# Fitting a minibinder to a CYTH domain protein

The target is a CYTH domain-containing protein from Porphyromonas cangingivalis. Its site mixes greasy and aromatic side chains on strands with acidic helical residues and polar loops. An 83-residue minibinder must cover the nonpolar parts without stranding polar groups away from water. All structures here are modelled, so read every effect on binding as a prediction.

Target sequence: MGVEIERKFLLRDEAILSQAERVLTIRQGYIKKSSSLGVRIRVSDDKGFITIKGAKAEGSIVRAEYEYEIPVQDALELLSISGENVISKKRHHIRHDGMLWEVDVFEGDNEGLVLAEVELPDETADVSIPEWIGEEVTGSPEYYNSYLALHPYTTWDEKK

Starting binder: SEERRREAEELLRRFEKLLEKVPDPEFRERTLREAREVLRKSEDAIAELQVVALKAGVKSGRLGEVVEMLNEFFADQEKRRRQ

Structure prediction before any mutation:
């Protein structure tokens, strides 16, 4: 259990994806929304998860997160309840200078979007930014998965 | 606020009713104690009660029922505010 601290970026060069150490097939949906709590259901390959994200402090990249593995059949049932706004993506694990980068290639309704995330050990951690990383979008709400579930990237008027 | 506290109390009541379906009396008692402490101490009791309920759903194998209870609770609170 802990506090999740991460930064999010667009990708400059997709060639790096071929160097992923691991690729996970992810489907996820959101079963409830409030200003202070996010509840996410995820199927990652053959495993199911429920993730409970707490309120994000104003002006901070810090957000509490609790994740529990659940039976994959329960996760699939819960995804069906979350409605038609299910995100599909492939998550690539790419290691750079000792840091794990999670590069998500979105599929279906969000096809064309690629987002990279790096988890930091603390809010002040200095991160070596790889050359294949583009514009930072940390804190930009349109790139939140919960937003993309309701406002798919393929429907955006202006894409970066 | 007083309204948010009343809403949290209603959520607790619904959760208590769901817990009656769980056969393990020690699990029910421990879980209910945790939920009541959240109501007493938390500035965001509704959010923390949701966490307690979802965790209990996972551990008891009743996650689907907890999710449905939460969805119904929020739908009802939204409807009441519009009236």
């Amino acid at each position: 259990m802990g506090v999740e601290i991460e930064r999010k970026f667009l990708l400059r060069d997709e060639a790096i994806l071929s160097q992923a150490e691991r690729v996970l097939t992810i489907r996820q949906g959101y079963i409830k929304k409030s200003s202070s709590l996010g509840v996410r259901i995820r199927v990652s390959d053959d495993k199911g998860f429920i993730t409970i994200k707490g309120a994000k402090a104003e002006g901070s990249i810090v957000r509490a997160e609790y994740e529990y593995e659940i039976p994959v059949q329960d996760a699939l049932e819960l995804l069906s309840i979350s409605g038609e706004n299910v995100i599909s993506k492939k998550r690539h694990h790419i290691r750079h200078d000792g840091m794990l980068w999670e590069v998500d290639v979105f599929e279906g309704d969000n096809e064309g979007l690629v987002l990279a995330e790096v988890e930091l050990p603390d809010e002040t951690a200095d991160v070596s930014i790889p050359e294949w990383i583009g514009e930072e979008v940390t804190g930009s709400p349109e790139y939140y998965n919960s937003y993309l579930a309701l406002h798919p990237y393929t429907t955006w008027d202006e894409k970066k | 606020s007083e309204e948010r506290r009343r809403e949290a109390e209603e959520l607790l009541r619904r959760f208590e009713k769901l817990l009656e379906k769980v056969p393990d009396p020690e699990f029910r008692e421990r879980t209910l104690r945790e939920a009541r402490e959240v109501l007493r101490k938390s500035e965001d009791a509704i959010a923390e009660l949701q966490v307690v309920a979802l965790k209990a759903g996972v551990k008891s194998g009743r996650l689907g029922e907890v999710v449905e209870m939460l969805n119904e609770f929020f739908a009802d609170q939204e409807k009441r505010r519009r009236q």

Each trial makes one or more swaps in the incumbent, the best binder so far.

## Trial 1: L70N

Q: Is L70N predicted to make this a weaker binder?

A: No, it is predicted to be stronger, and becomes the incumbent. Neither leucine nor asparagine at this helix 4 position steadily touches the target, and binder Lys55 loses contact with target Tyr68. The contacts do not explain the gain.

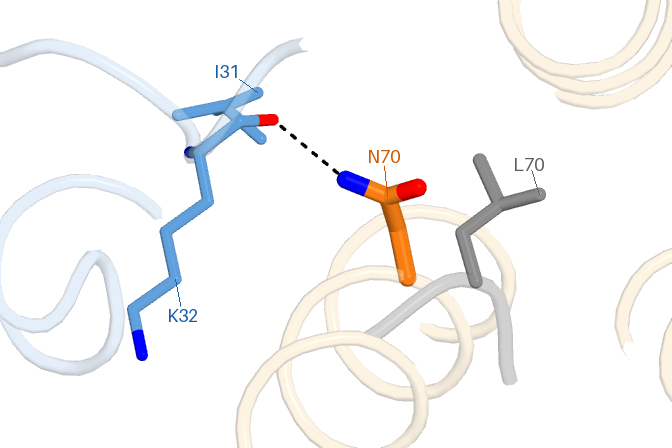
L70N near target Ile31 and Lys32, with the old side chain gray, the new one orange and target residues blue. The close-ups each come from a single predicted structure, whose polar contacts are dashed; some don't hold up in repeat predictions, and the text doesn't count them.

## Trial 2: D44E, A47T, G64V

Q: Is the D44E, A47T, G64V variant predicted to bind more weakly or more strongly?

A: Much more strongly, by prediction, and all three swaps carry forward. Loop residue 44 trades a hydrogen bond to target Ser36 for packing against Ala55 and Lys56. In helix 3, Thr47 hydrogen-bonds to target Ser36 and packs against Leu37 and Ala55, where alanine only grazed the surface. In helix 4, Val64 rests on target Glu77 and Leu78, where glycine made little contact. The pose shifts too. Filling gaps plausibly helps, but this trial cannot apportion credit.

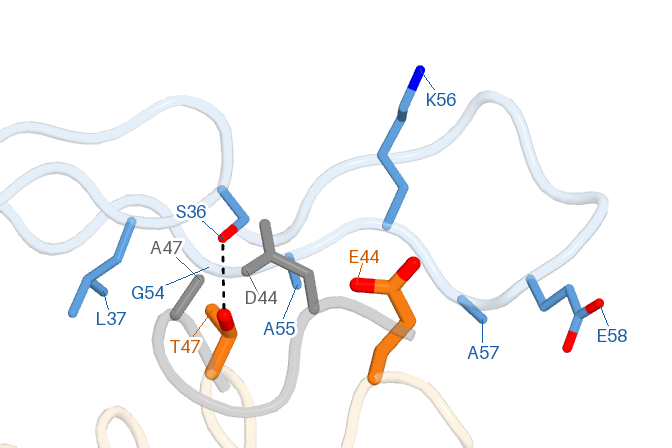
A47T and D44E beside target Ser36, Leu37, Ala55 and Lys56.

## Trial 3: L54N

Q: What is L54N predicted to do to target engagement?

A: Probably far weaker engagement, so the incumbent stays. Leu54 in helix 3 packs against target Ile52, while the asparagine variant has no reliable placement. A polar amide likely makes a poor partner for that greasy strand residue.

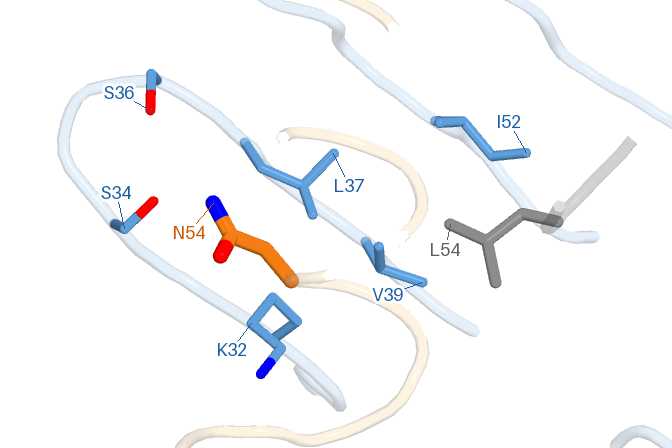
L54N overlaid on the earlier pose, near target Leu37, Val39 and Ile52.

## Trial 4: V58F

Q: Is V58F likely to hurt the interaction?

A: Yes, the predicted harm is large, and valine stays. Both side chains touch target Tyr68 and Ile70 from helix 3, but the pose moves with phenylalanine. The ring may be too bulky to let the helix sit as before.

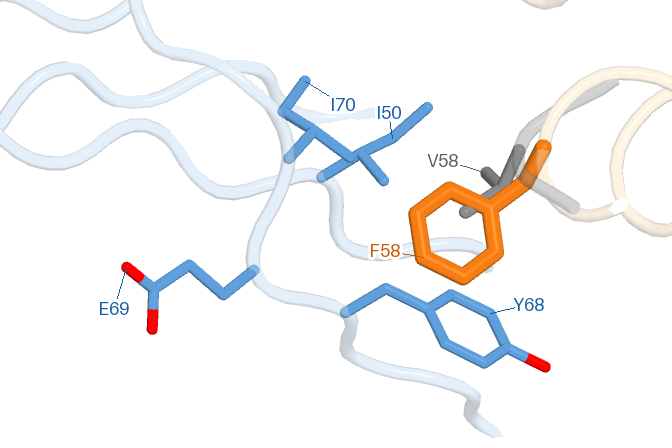
V58F beside target Ile50, Tyr68 and Ile70.

## Trial 5: E44Y, L63W, V67I

Q: Would you expect E44Y, L63W and V67I to destabilise the complex?

A: Yes, severely in the model, and the set is dropped. In the incumbent, Glu44 lies against target Ala55 and Lys56, Leu63 against Ile50, Ile70 and Leu78, and Val67 against Ile31 and Leu78. The variant docks with no certainty. Tryptophan could crowd its nonpolar neighbours, but no swap is isolated here.

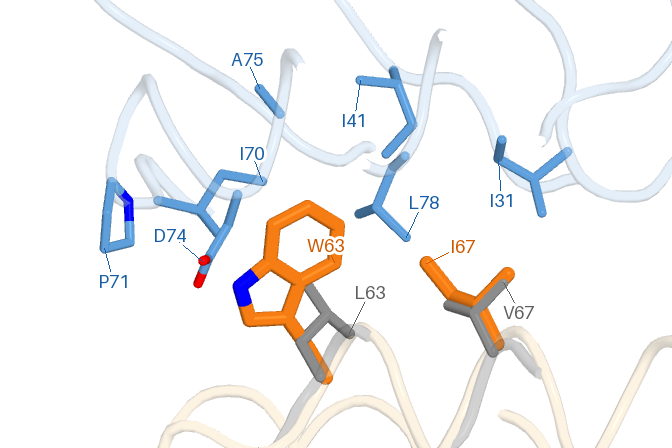
L63W and V67I overlaid on the earlier pose, near target Ile31, Ile70 and Leu78.

## Trial 6: E43I

Q: Is E43I predicted to make this a weaker binder?

A: Yes, far weaker by prediction, so glutamate remains. Binder Glu43 sits in a loop with no lasting target contact, yet isoleucine leaves the pose uncertain. The contacts offer no explanation.

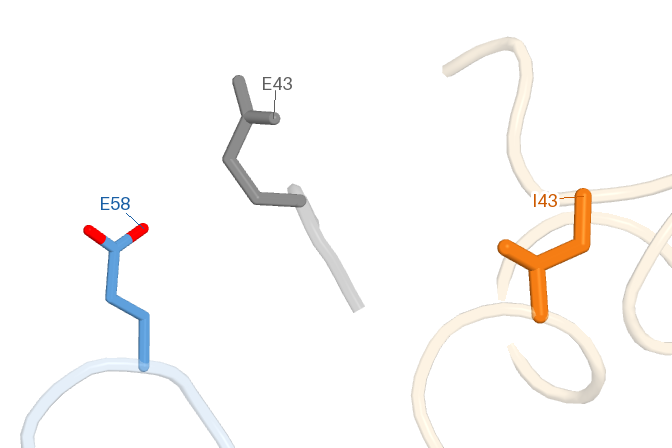
E43I overlaid on the earlier pose, near target Glu58.

## Trial 7: E68D

Q: Is the E68D variant expected to bind more weakly or more strongly?

A: It is predicted to be much weaker, and is discarded. Glu68 in helix 4 lies near the like charge of target Glu77, and the variant has no dependable pose. Aspartate keeps that charge and is a poorer helix former, which may matter.

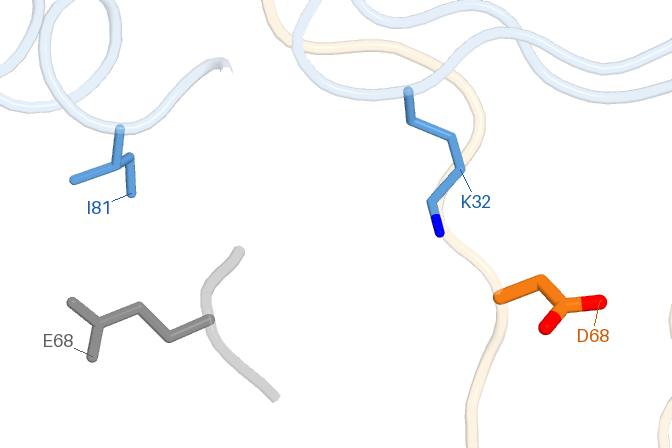
E68D overlaid on the earlier pose, near target Lys32 and Ile81.

## Trial 8: F74D

Q: What is F74D predicted to do to target engagement?

A: Probably far weaker engagement, so the incumbent holds. Phe74 in helix 4 leans on target Lys32. Aspartate could in principle pair with a lysine, but here no trustworthy pose emerges to show what it does.

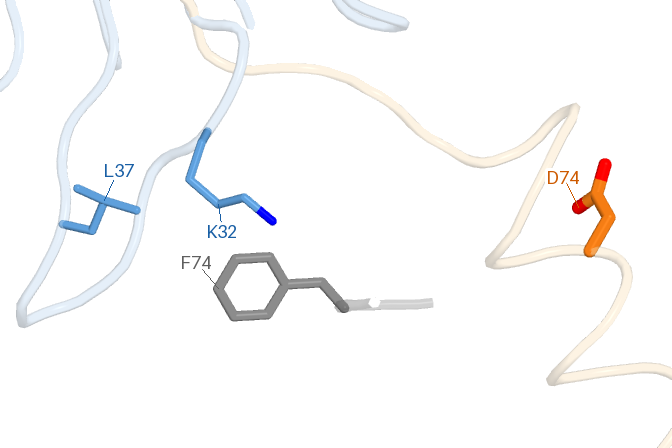
F74D overlaid on the earlier pose, near target Lys32 and Leu37.

## Trial 9: V67I

Q: Is V67I alone likely to hurt the interaction?

A: No, predicted binding stays about the same, and valine is kept. Both branched side chains pack against target Ile31 and Leu78, so there seems to be room for one more carbon. This points to E44Y, L63W or the combination as the trouble in trial 5.

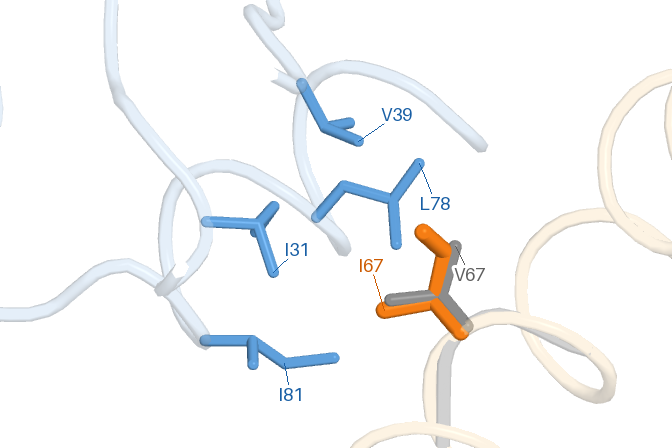
V67I among target Ile31, Val39, Leu78 and Ile81.

## Trial 10: K55N

Q: Would you expect K55N to destabilise the complex?

A: Yes, the predicted loss is large, and lysine stays. Lys55 in helix 3 lies against target Tyr66 and Tyr68, whereas the variant finds no convincing pose. Lysine's long hydrocarbon stem can cover aromatic rings, which short, polar asparagine probably cannot.

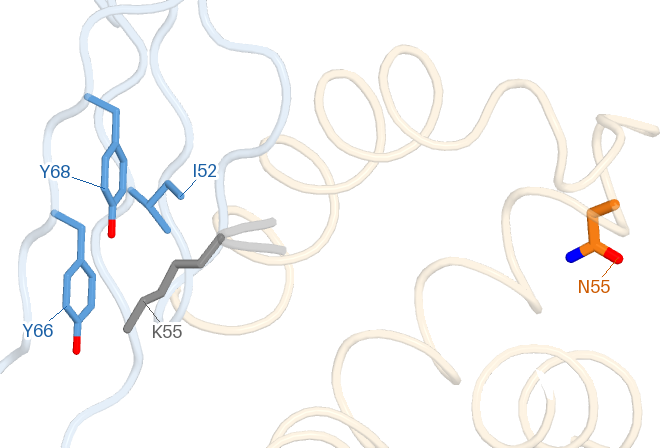
K55N overlaid on the earlier pose, near target Ile52, Tyr66 and Tyr68.

## Trial 11: E44D

Q: Is E44D predicted to make this a weaker binder?

A: No, it is predicted to be stronger, and becomes the incumbent. The restored aspartate gives up packing on target Ala55 and Lys56 and hydrogen-bonds to Ser36, which binder Thr47 no longer does. Binder Glu48 gains a hydrogen bond to the backbone of target Ala55. The shorter acid may suit these loops better, and trial 2's gain now appears to come from A47T, G64V or both.

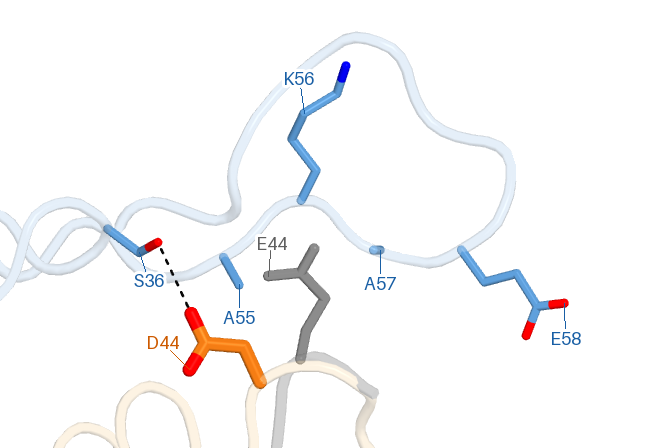
E44D beside target Ser36, Ala55 and Lys56.

## Trial 12: F74D

Q: With F74D, is this incumbent predicted to bind more weakly or more strongly?

A: Probably neither, so phenylalanine stays. Packing on target Lys33 gives way to a salt bridge with Lys32. Meanwhile, binder Thr47 loses target Leu37 and Gly54, and binder Glu48 loses its backbone hydrogen bond, perhaps cancelling any gain. This background differs from trial 8's only at binder position 44, so the swap's predicted effect seems sensitive to context.

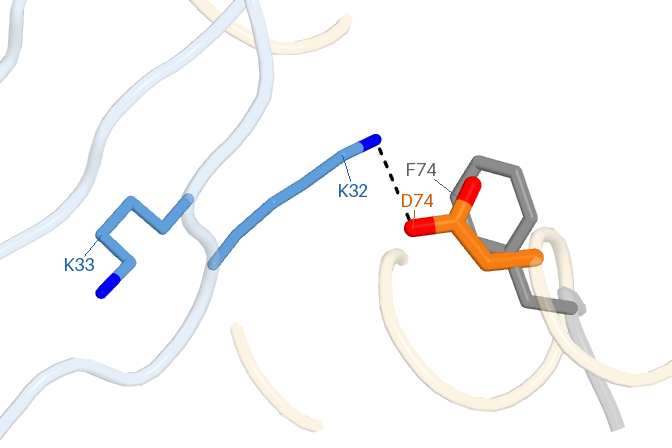
F74D beside target Lys32 and Lys33.

## Trial 13: E48F, V51A, V58T

Q: What are E48F, V51A and V58T predicted to do to target engagement?

A: Probably far weaker engagement, and none is kept. Phe48 touches target Ala57 but forfeits glutamate's hydrogen bond to Ala55. Ala51 only brushes the target, where valine packed on Ile52 and Tyr66. Thr58 keeps target Tyr68 but loses Ile70. Binder Thr47 and Lys55 also shed contacts. Helix 3 seems to loosen broadly, though no single swap can be blamed.

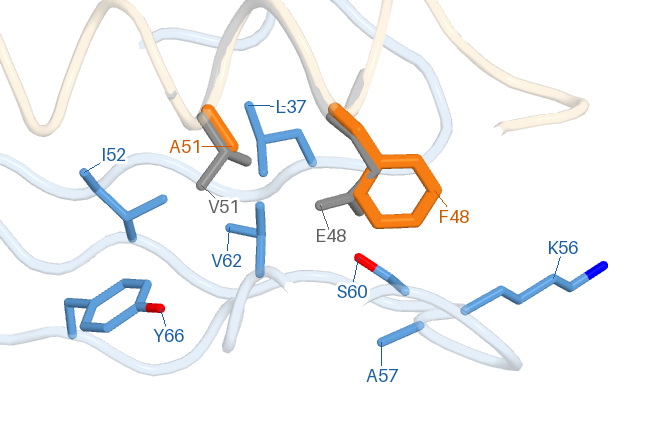
V51A and E48F near target Ile52, Ala57, Val62 and Tyr66.

## Trial 14: E48D, L54W, L63G

Q: Are E48D, L54W and L63G likely to hurt the interaction?

A: Yes, greatly in the model, so the incumbent stands. Binder Glu48 bonds to target Ala55, Leu54 packs on Ile52, and Leu63 on Ile50, Ile70 and Leu78. The variant cannot be placed reliably. Aspartate may fall short, tryptophan may crowd, and glycine may leave a cavity, but their effects are inseparable.

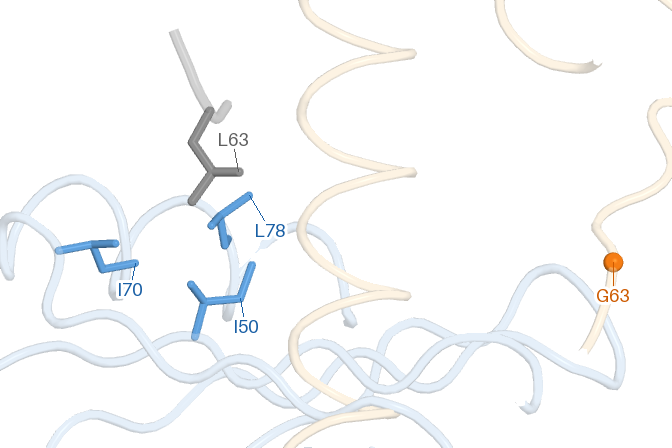
L63G overlaid on the earlier pose, near target Ile50, Ile70 and Leu78.

## Trial 15: T47F

Q: Would you expect T47F to destabilise the complex?

A: Yes, by a wide predicted margin, and threonine remains. Phenylalanine still touches target Ser36, Leu37 and Gly54, but exchanges Ala55 for Ala64. Binder Glu48 loses its backbone hydrogen bond, and binder Val51 leaves target Ile52. The ring probably disturbs how its neighbours sit.

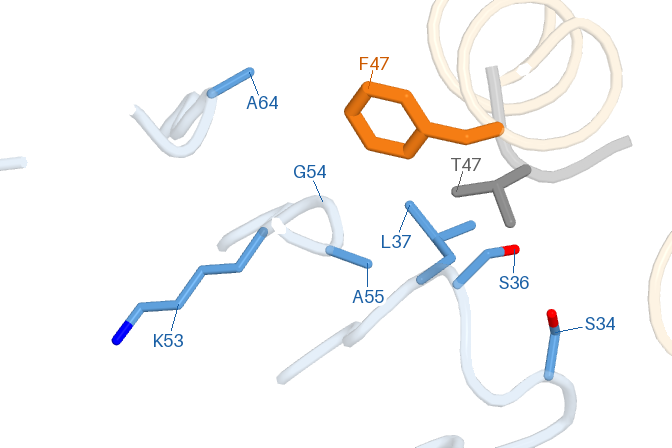
T47F among target Ser36, Leu37, Gly54, Ala55 and Ala64.

## Trial 16: N71L

Q: Is N71L predicted to make this a weaker binder?

A: No, it is predicted to be about equivalent, and is not adopted. In helix 4, leucine packs on target Ile31 and Lys33, which asparagine only skims, while binder Thr47 loses target Gly54. Added contact need not bring a net gain.

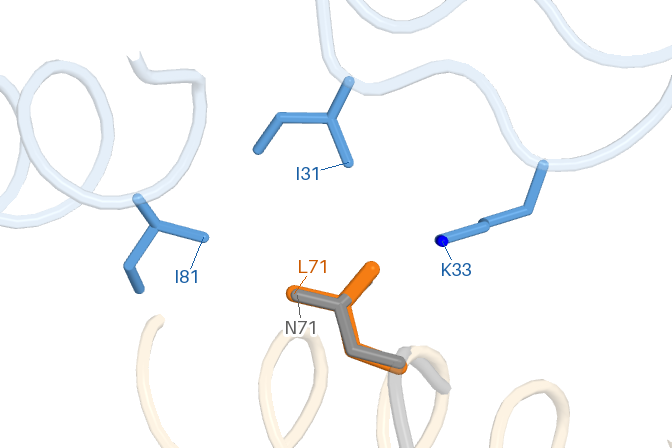
N71L beside target Ile31, Lys33 and Ile81.

## What this target wants

The best design comes from trial 11. It carries A47T, G64V and L70N, has a confidently modelled interface, and is predicted to bind far better than the starting binder.

Final binder: SEERRREAEELLRRFEKLLEKVPDPEFRERTLREAREVLRKSEDAITELQVVALKAGVKSGRLVEVVEMNNEFFADQEKRRRQ

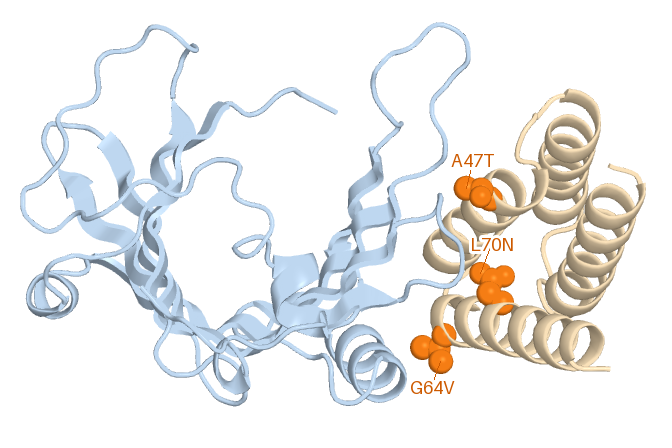
The final complex, with the target pale blue, the binder pale orange and side chains changed from the start as orange spheres.

The predictions favor medium-sized aliphatic side chains at the centre. Binder Val51, Leu54 and Val58, with the long stem of Lys55, cover target Ile52, Tyr66, Tyr68 and Ile70. Binder Leu63, Val64 and Val67 gather around target Leu78, with isoleucine tolerated at 67.

At the target's loops, they favor binder Asp44 bonding to Ser36, a compact Thr47 against Leu37 and Ala55, and Glu48 reaching the Ala55 backbone. They also favor Asn70 and keeping Glu43 and Glu68, for reasons the contacts leave open. Phenylalanine is the safer choice at 74.

They disfavor phenylalanine at binder positions 47 and 58, and asparagine at 54 and 55. Tryptophan at 54 or 63 and glycine at 63 are suspect, though tested only alongside other swaps.